The target is an HNH nuclease domain-containing protein from Prosthecobacter.

Target sequence: MSSLPSSLSLRVKMRAGDRCEYCRLPAHGTQAPFEVEHIIPRKHQGNSSFENLAWSCAFCNRHKGVNISGLHPITKALVALYHPRRDSWDQHFKYEKAYIRGRTPEGLVTVQVLNMNQNTMVLLRLQLMAEGLW

Starting antibody Fv, numbered sequentially along each chain: VH: EVQLVESGGGLVQPGGSLRLSCAASGFTLNYPFLSWVRQAPGKGLEWVATIRTDEGKTYYLDSVKGRFTISRDSSKNTLYLQMNSLRAEDTAVYYCAPRAVGYFDYWGQGTLVTVSS VL: DIQMTQSPSSLSASVGDRVTITCKASQNIIAGLAWYQQKPGKAPKTLIYLIRQLHTGVPSRFSGSGSGTDFTLTISSLQPEDFATYFCLQSNKSPSTFGQGTKVEIK

Predicted complex (target, then binder):
């Protein structure tokens, strides 16, 4: 399972500023280890290039799994997930207090599939904001 | 195996000074906060001081501001509490407690500080 | 400062009993509410953080609930190792403050 050089993993971490590239959780916000993840999973023929890697909290990584798309919560259309290398975070998401809201179909689907607003994550973001650590 | 060991407690007269140490073994103290929490005999727990590890900013209980100084030495994996101008109400067991976001994750065994003439 | 008031201050219970301990805050707690267990002569042990999240290795018989100013620790079926004193903690607003503790004793 150790298929990535540690120097590449460090570069991915540094590029991300040690924040989850999906939900923006800083690494100091949790004791669960962050992971390098394949944006297009290997199961979907994703390579291990720097441009297909993202720094992810365990929560986002676990919920994303091997998904590259999801169903729009209203229209039920199949929509691609947000791509940290190709897409702009601010174009697809916004904060409402500690909630992360989608601004586009891709944003909405990504929030749903990655379960970004599960109660624990909202409480964690609230506490980080209260302590000046967000 | 993770261990936190406090030391430096003892009997001191009012106005005196003590320096508490907390040594971590079996892990690196990589929490966002490192804290001291105290418990007076027969009483509840009281937060005393915290250092934010990414910038070194310090926070103190109002009653100890100006008298206590929290610091760390990352090269020795050690947390310190310098306690000056000690008062009787500072008598307590002092715990080293690394703090995750919103809670204290681990606690040392404690070291007793007694301030009495 | 936010005051945390626990009730009851002590209780007697038998193995197998459902035990409920409450903690009331003088101001609203949004997220930073935790519960600790302490046995005599020992340091506290973390049970629950962020109101309801079990700390690693804590048995599922422990649960946390509540919102606003009212919070509850529940032990669904008390075990011999659960006889201890329990404390709540708020970290919603500095300074972090603890409840006075609830002692759970063998009946």
């Amino acid at each position: 399972m150790s298929s990535l050089p540690s120097s590449l993993s460090l570069r991915v971490k540094m590029r991300a500023g040690d924040r989850c590239e999906y939900c923006r959780l800083p690494a100091h916000g949790t004791q669960a280890p962050f992971e390098v993840e394949h944006i297009i999973p290997r199961k979907h023929q994703g390579n291990s290039s720097f441009e297909n890697l993202a720094w992810s909290c365990a929560f986002c990584n676990r919920h994303k799994g091997v998904n590259i798309s999801g169903l729009h919560p209203i229209t039920k259309a199949l929509v691609a997930l947000y791509h940290p290398r190709r897409d702009s975070w601010d174009q697809h998401f916004k904060y409402e207090k500690a909630y992360i809201r989608g601004r586009t179909p891709e944003g909405l689907v990504t929030v749903q599939v990655l379960n970004m607003n599960q109660n624990t994550m909202v409480l964690l973001r609230l506490q980080l904001m209260a302590e000046g650590l967000w | 195996e993770v261990q936190l060991v406090e030391s430096g407690g003892g009997l001191v007269q009012p106005g005196g000074s003590l320096r508490l140490s907390c040594a971590a073994s079996g892990f690196t103290l990589n929490y966002p906060f490192l804290s001291w929490v105290r418990q007076a005999p027969g009483k509840g727990l009281e937060w005393v001081a915290t250092i934010r590890t990414d910038e070194g900013k310090t926070y103190y209980l109002d009653s100890v501001k100006g008298r206590f100084t929290i610091s760390r030495d990352s090269s020795k994996n050690t947390l310190y509490l310098q306690m000056n101008s000690l008062r009787a109400e500072d008598t307590a067991v002092y715990y080293c407690a690394p703090r995750a976001v919103g809670y204290f994750d681990y606690w040392g065994q404690g070291t007793l500080v007694t301030v009495s003439s | 400062d936010i005051q945390m008031t626990q009730s009851p201050s002590s209780l007697s219970a038998s193995v197998g009993d459902r035990v409920t301990i409450t903690c009331k805050a003088s101001q609203n707690i949004i997220a930073g509410l935790a519960w600790y267990q302490q046995k005599p002569g020992k340091a506290p042990k973390t049970l629950i953080y962020l109101i309801r999240q079990l700390h690693t290795g804590v048995p599922s018989r422990f649960s946390g609930s509540g919102s606003g100013t009212d919070f509850t620790l529940t032990i669904s079926s008390l075990q011999p190792e659960d006889f201890a004193t329990y404390f709540c903690l708020q970290s919603n607003k500095s300074p972090s403050t603890f409840g006075q503790g609830t002692k759970v004793e063998i009946k």

All structures, and all gains or losses in binding, are computed rather than measured.

## Mutant 1: VL 30 and 31

This mutant carries VL Ile30Trp and Ala31Tyr, and is predicted to bind far less well than the starting design. The original residues rest against a target helix, Ile30 on Leu126 and Ala31 on Leu123. Two large aromatics may be more than this surface accommodates, but the mutant cannot be placed reliably, and neither substitution can be blamed alone. The starting Fv remains the working design.

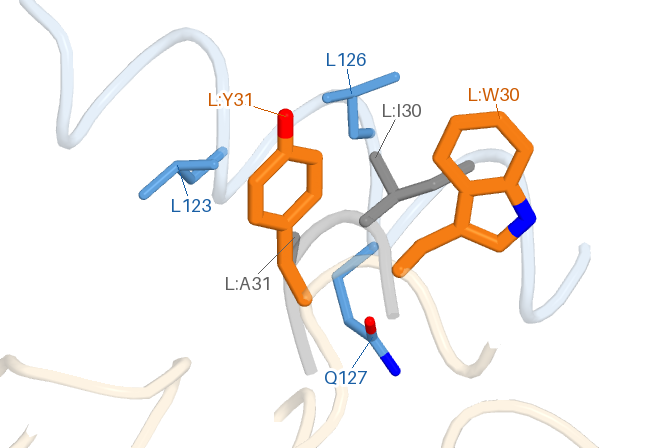
VL Ile30Trp and Ala31Tyr near target Leu123, Leu126 and Gln127, with old side chains in gray, new ones in orange and target residues in blue. Throughout, dashed lines are the polar contacts of just the one model drawn; a bond that most other predictions lack is treated as absent in the text.

## Mutant 2: VL 32 and 91

Relative to the working design, VL Gly32Thr with Ser91Tyr makes the predicted interaction much weaker. Both original residues hydrogen-bond to target Gln127 through their backbones. Such bonds can survive a change of side chain, but added bulk may keep the loops from coming close enough. No dependable binding mode emerges, and the pair is dropped.

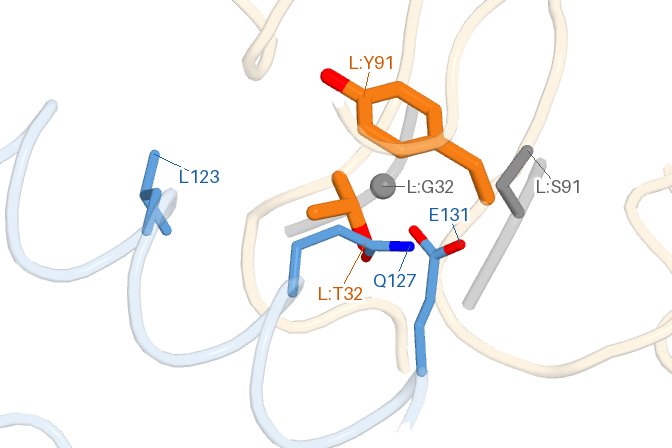
VL Gly32Thr and Ser91Tyr, overlaid on the earlier pose, with target Leu123, Gln127 and Glu131.

## Mutant 3: VL 32 and 92

Adding VL Gly32Ser and Asn92Gln should make binding much weaker. Asn92 only grazes target Gln127, whereas Gly32 hydrogen-bonds to it. This suggests that even serine is too large at position 32, although the paired substitution and the uncertain structure leave that open. Neither is kept.

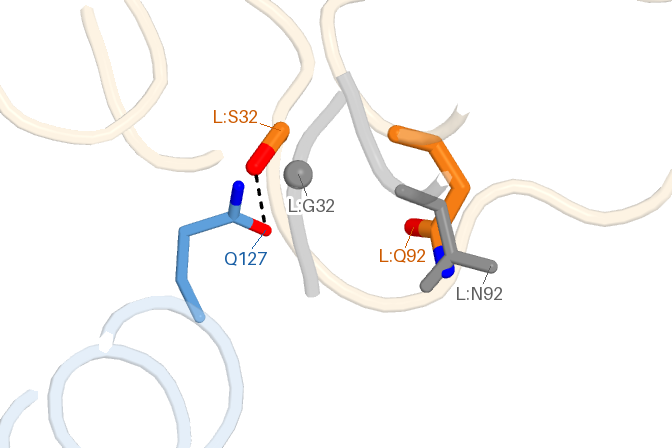
VL Gly32Ser and Asn92Gln beside target Gln127.

## Mutant 4: VL 32 and 52

With VL Gly32Asn and Arg52His, the binder is predicted to fall far short of the working design, which stays unchanged. Besides replacing the glycine again, the pair removes an arginine that hydrogen-bonds to target Asn119, a distance the shorter histidine may not span. The modelled complex is too uncertain to show which change matters.

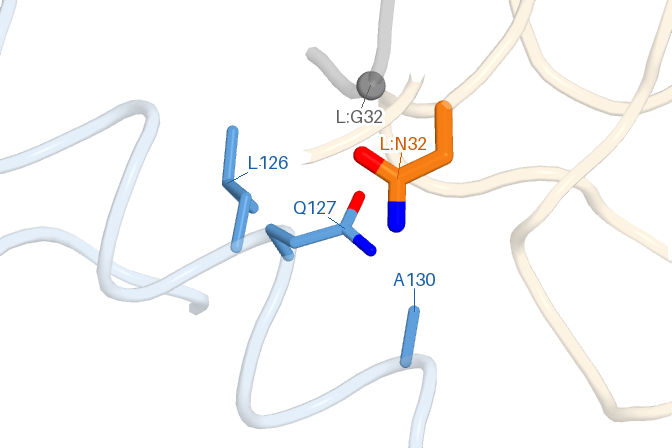
VL Gly32Asn near target Leu126, Gln127 and Ala130.

## Mutant 5: VL 30

Relative to the working design, VL Ile30Gln makes the predicted interaction stronger. Isoleucine lies against target Leu126, while glutamine only brushes Leu126 and Ala130, so the contacts do not explain the gain. A polar side chain may simply suit a partly exposed position. Gln30 joins the working design.

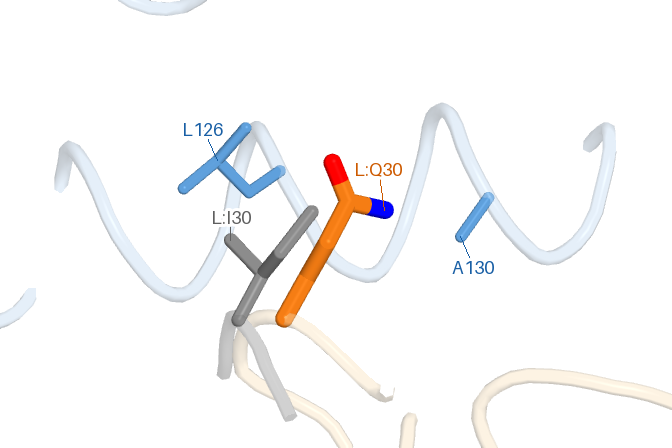
VL Ile30Gln beside target Leu126 and Ala130.

## Mutant 6: VH 99 and VL 91

Adding VH Arg99Lys and VL Ser91Thr is expected to tighten binding. Lysine preserves the arginine's salt bridge to target Glu131. Threonine keeps the backbone hydrogen bond to target Gln127 and adds one through its side chain, perhaps because branching holds the hydroxyl in a useful orientation. Elsewhere, VH Arg52 loses a hydrogen bond to the Glu131 backbone. This comparison alone cannot divide the credit, and both substitutions are carried forward.

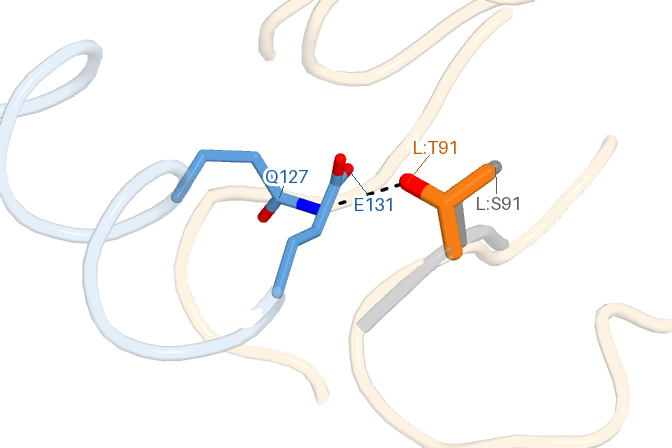
VL Ser91Thr with target Gln127 and Glu131.

## Mutant 7: VH 52

Here the binder carries VH Arg52Leu, and its predicted binding drops far below that of the working design. The arginine hydrogen-bonds to the backbone of target Gly132, which leucine's short, nonpolar side chain cannot do. The mutant finds no convincing placement, suggesting that this polar contact helps anchor the complex. Arginine stays.

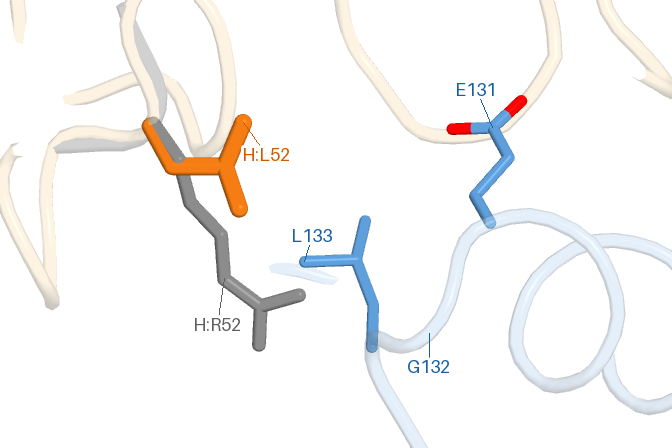
VH Arg52Leu, overlaid on the earlier pose, with target Glu131, Gly132 and Leu133.

## Mutant 8: VH 52 and VL 31

Compared with the working design, VH Arg52Gln with VL Ala31Tyr greatly weakens the computed interaction. Glutamine can donate hydrogen bonds but lacks arginine's reach and charge, so it may miss the target Gly132 backbone. Tyrosine may also crowd target Leu123, where alanine fits. With no trustworthy structure, either could be responsible, and both are discarded.

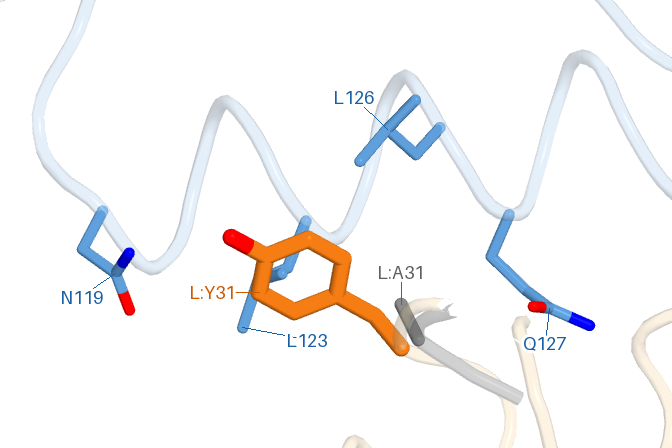
VL Ala31Tyr, overlaid on the earlier pose, with target Asn119, Leu123, Leu126 and Gln127.

## Mutant 9: VH 99

The reversion VH Lys99Arg should leave predicted binding about the same. Either residue forms the salt bridge to target Glu131, and an added contact between VH Phe33 and that glutamate brings no clear benefit. Since the two bases appear interchangeable, the gain in mutant 6 probably comes from VL Ser91Thr. The working design keeps Lys99.

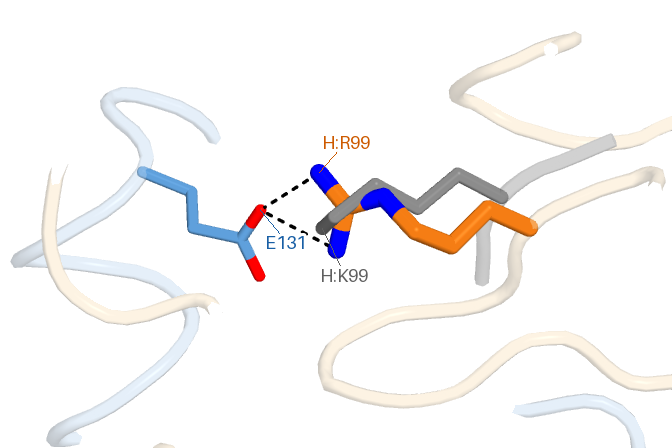
VH Lys99Arg beside target Glu131.

## Mutant 10: VH 102 and VL 91

This mutant combines VH Gly102Val with VL Thr91Val, and is predicted to underperform the working design by a wide margin. The Gly102 backbone hydrogen-bonds to target Glu131, an approach that a branched side chain could obstruct. At VL 91, valine has threonine's shape but no hydroxyl to offer target Gln127. The binding geometry is unresolved and the two effects cannot be separated, so the pair is set aside.

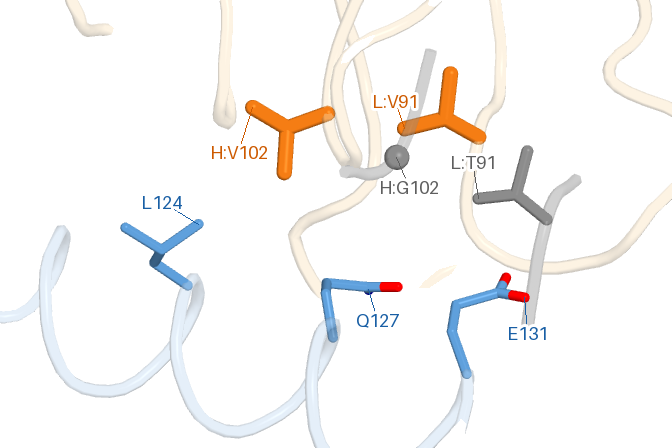
VH Gly102Val and VL Thr91Val near target Leu124, Gln127 and Glu131.

## Mutant 11: VL 32

Relative to the working design, VL Gly32Tyr alone makes the predicted interaction far weaker. Glycine brings its backbone up to target Gln127, whereas the tyrosine mutant has no well-defined fit. Together with the paired threonine, serine and asparagine substitutions, this suggests that the target helix leaves little room for any side chain here. Glycine is retained.

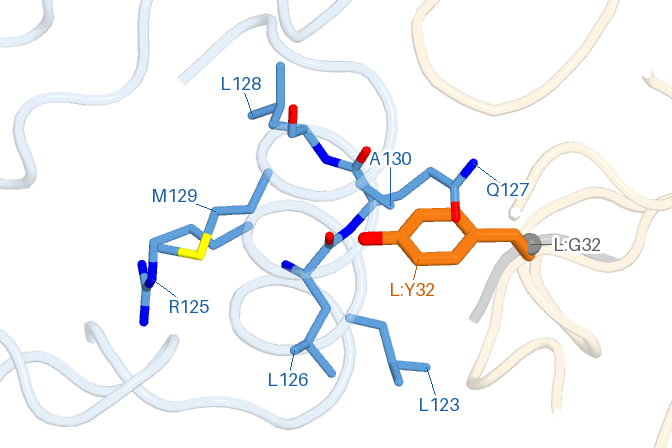
VL Gly32Tyr, overlaid on the earlier pose, with target residues including Leu123, Leu126, Gln127 and Ala130.

## Mutant 12: VH 100

Adding VH Ala100Leu is expected to make binding tighter. Alanine contacts target Gln31, and leucine extends that contact to Gly29. VH Pro32 also settles against Gly29, while VH Val101 gains a backbone-to-backbone hydrogen bond with it and gives up contact with target Leu124. Farther off, VL Gln30 closes on target Leu126. The larger aliphatic side chain plausibly seats VH more snugly on the target loop, and Leu100 is carried forward.

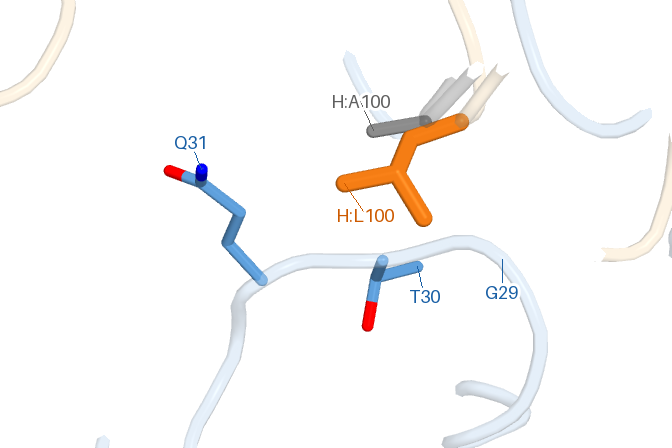
VH Ala100Leu with target Gly29, Thr30 and Gln31.

## Mutant 13: VH 33 and VL 96

Carrying VH Phe33Lys and VL Ser96Tyr, the binder is predicted to outperform the working design. Lysine keeps phenylalanine's contact with target Leu133, and adds a salt bridge to Glu131 and a hydrogen bond to that residue's backbone. Tyr96 just reaches Glu131, where serine has no consistent target contact. VH Asn30 gains a hydrogen bond to target His28, while VL Gln30 slips off Leu126 and VL Thr91 loses a hydrogen bond to Glu131. The lysine offers the more obvious chemistry, but neither substitution is tested alone. Both are kept.

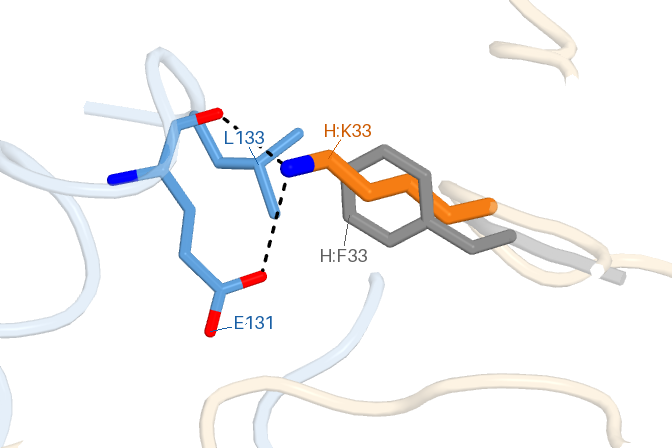
VH Phe33Lys beside target Glu131 and Leu133.

## Mutant 14: VH 99 and 103

Against the working design, VH Lys99Leu with Tyr103Thr makes the predicted interaction weaker. Leucine reduces the salt bridge with target Glu131 to a glancing touch, and threonine loses tyrosine's faint contact with target Gln31. VH Asn30 also loses its bond to His28, and VH Pro32 its contacts with His28 and Gly29. Gains for VH Tyr31, VL Leu50 and VL Gln53, against target Gln31, Leu123 and Thr120 respectively, do not compensate. The missing charge is a likely contributor, though position 103 may matter too. Neither substitution is adopted.

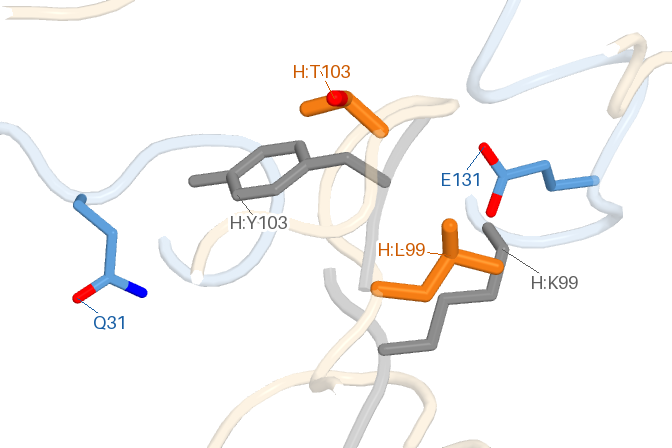
VH Lys99Leu and Tyr103Thr with target Gln31 and Glu131.

## The resulting design

The best design is mutant 13, predicted to bind far better than the start. It carries VH Phe33Lys, Arg99Lys and Ala100Leu, with VL Ile30Gln, Ser91Thr and Ser96Tyr.

Final sequence: VH: EVQLVESGGGLVQPGGSLRLSCAASGFTLNYPKLSWVRQAPGKGLEWVATIRTDEGKTYYLDSVKGRFTISRDSSKNTLYLQMNSLRAEDTAVYYCAPKLVGYFDYWGQGTLVTVSS VL: DIQMTQSPSSLSASVGDRVTITCKASQNIQAGLAWYQQKPGKAPKTLIYLIRQLHTGVPSRFSGSGSGTDFTLTISSLQPEDFATYFCLQTNKSPYTFGQGTKVEIK

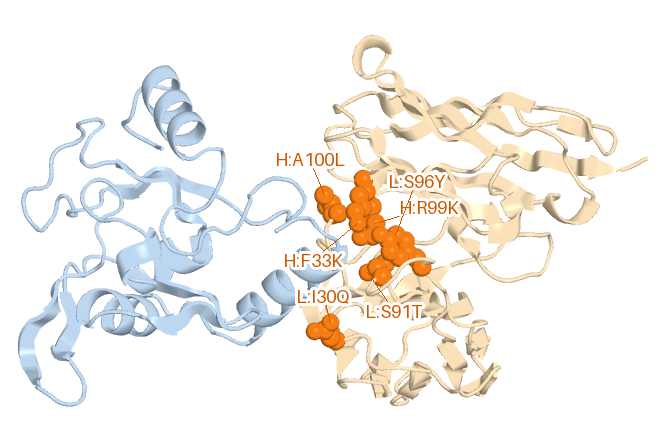
The whole final complex, with the target in pale blue, the binder in pale orange and side chains that differ from the start as orange spheres.

## What this target wants

Around target Glu131 and Gly132, the predictions favor positive charge and hydrogen-bond donors: lysine or arginine at VH 99, arginine at VH 52, and lysine at VH 33, tested only alongside VL Tyr96. At target Gln127, they favor glycine at VL 32 and a small hydroxyl side chain at VL 91, probably threonine over serine. Leucine at VH 100 suits target Gly29 and Gln31, with VH Val101 bridging that loop and the helix. Glutamine is preferred to isoleucine at VL 30.

The clearest predicted liabilities are replacing VL Gly32 or VH Arg52. Paired substitutions also argue, less directly, against aromatics at VL 30, 31 and 91, valine at VL 91 or VH 102, and removing the charge at VH 99.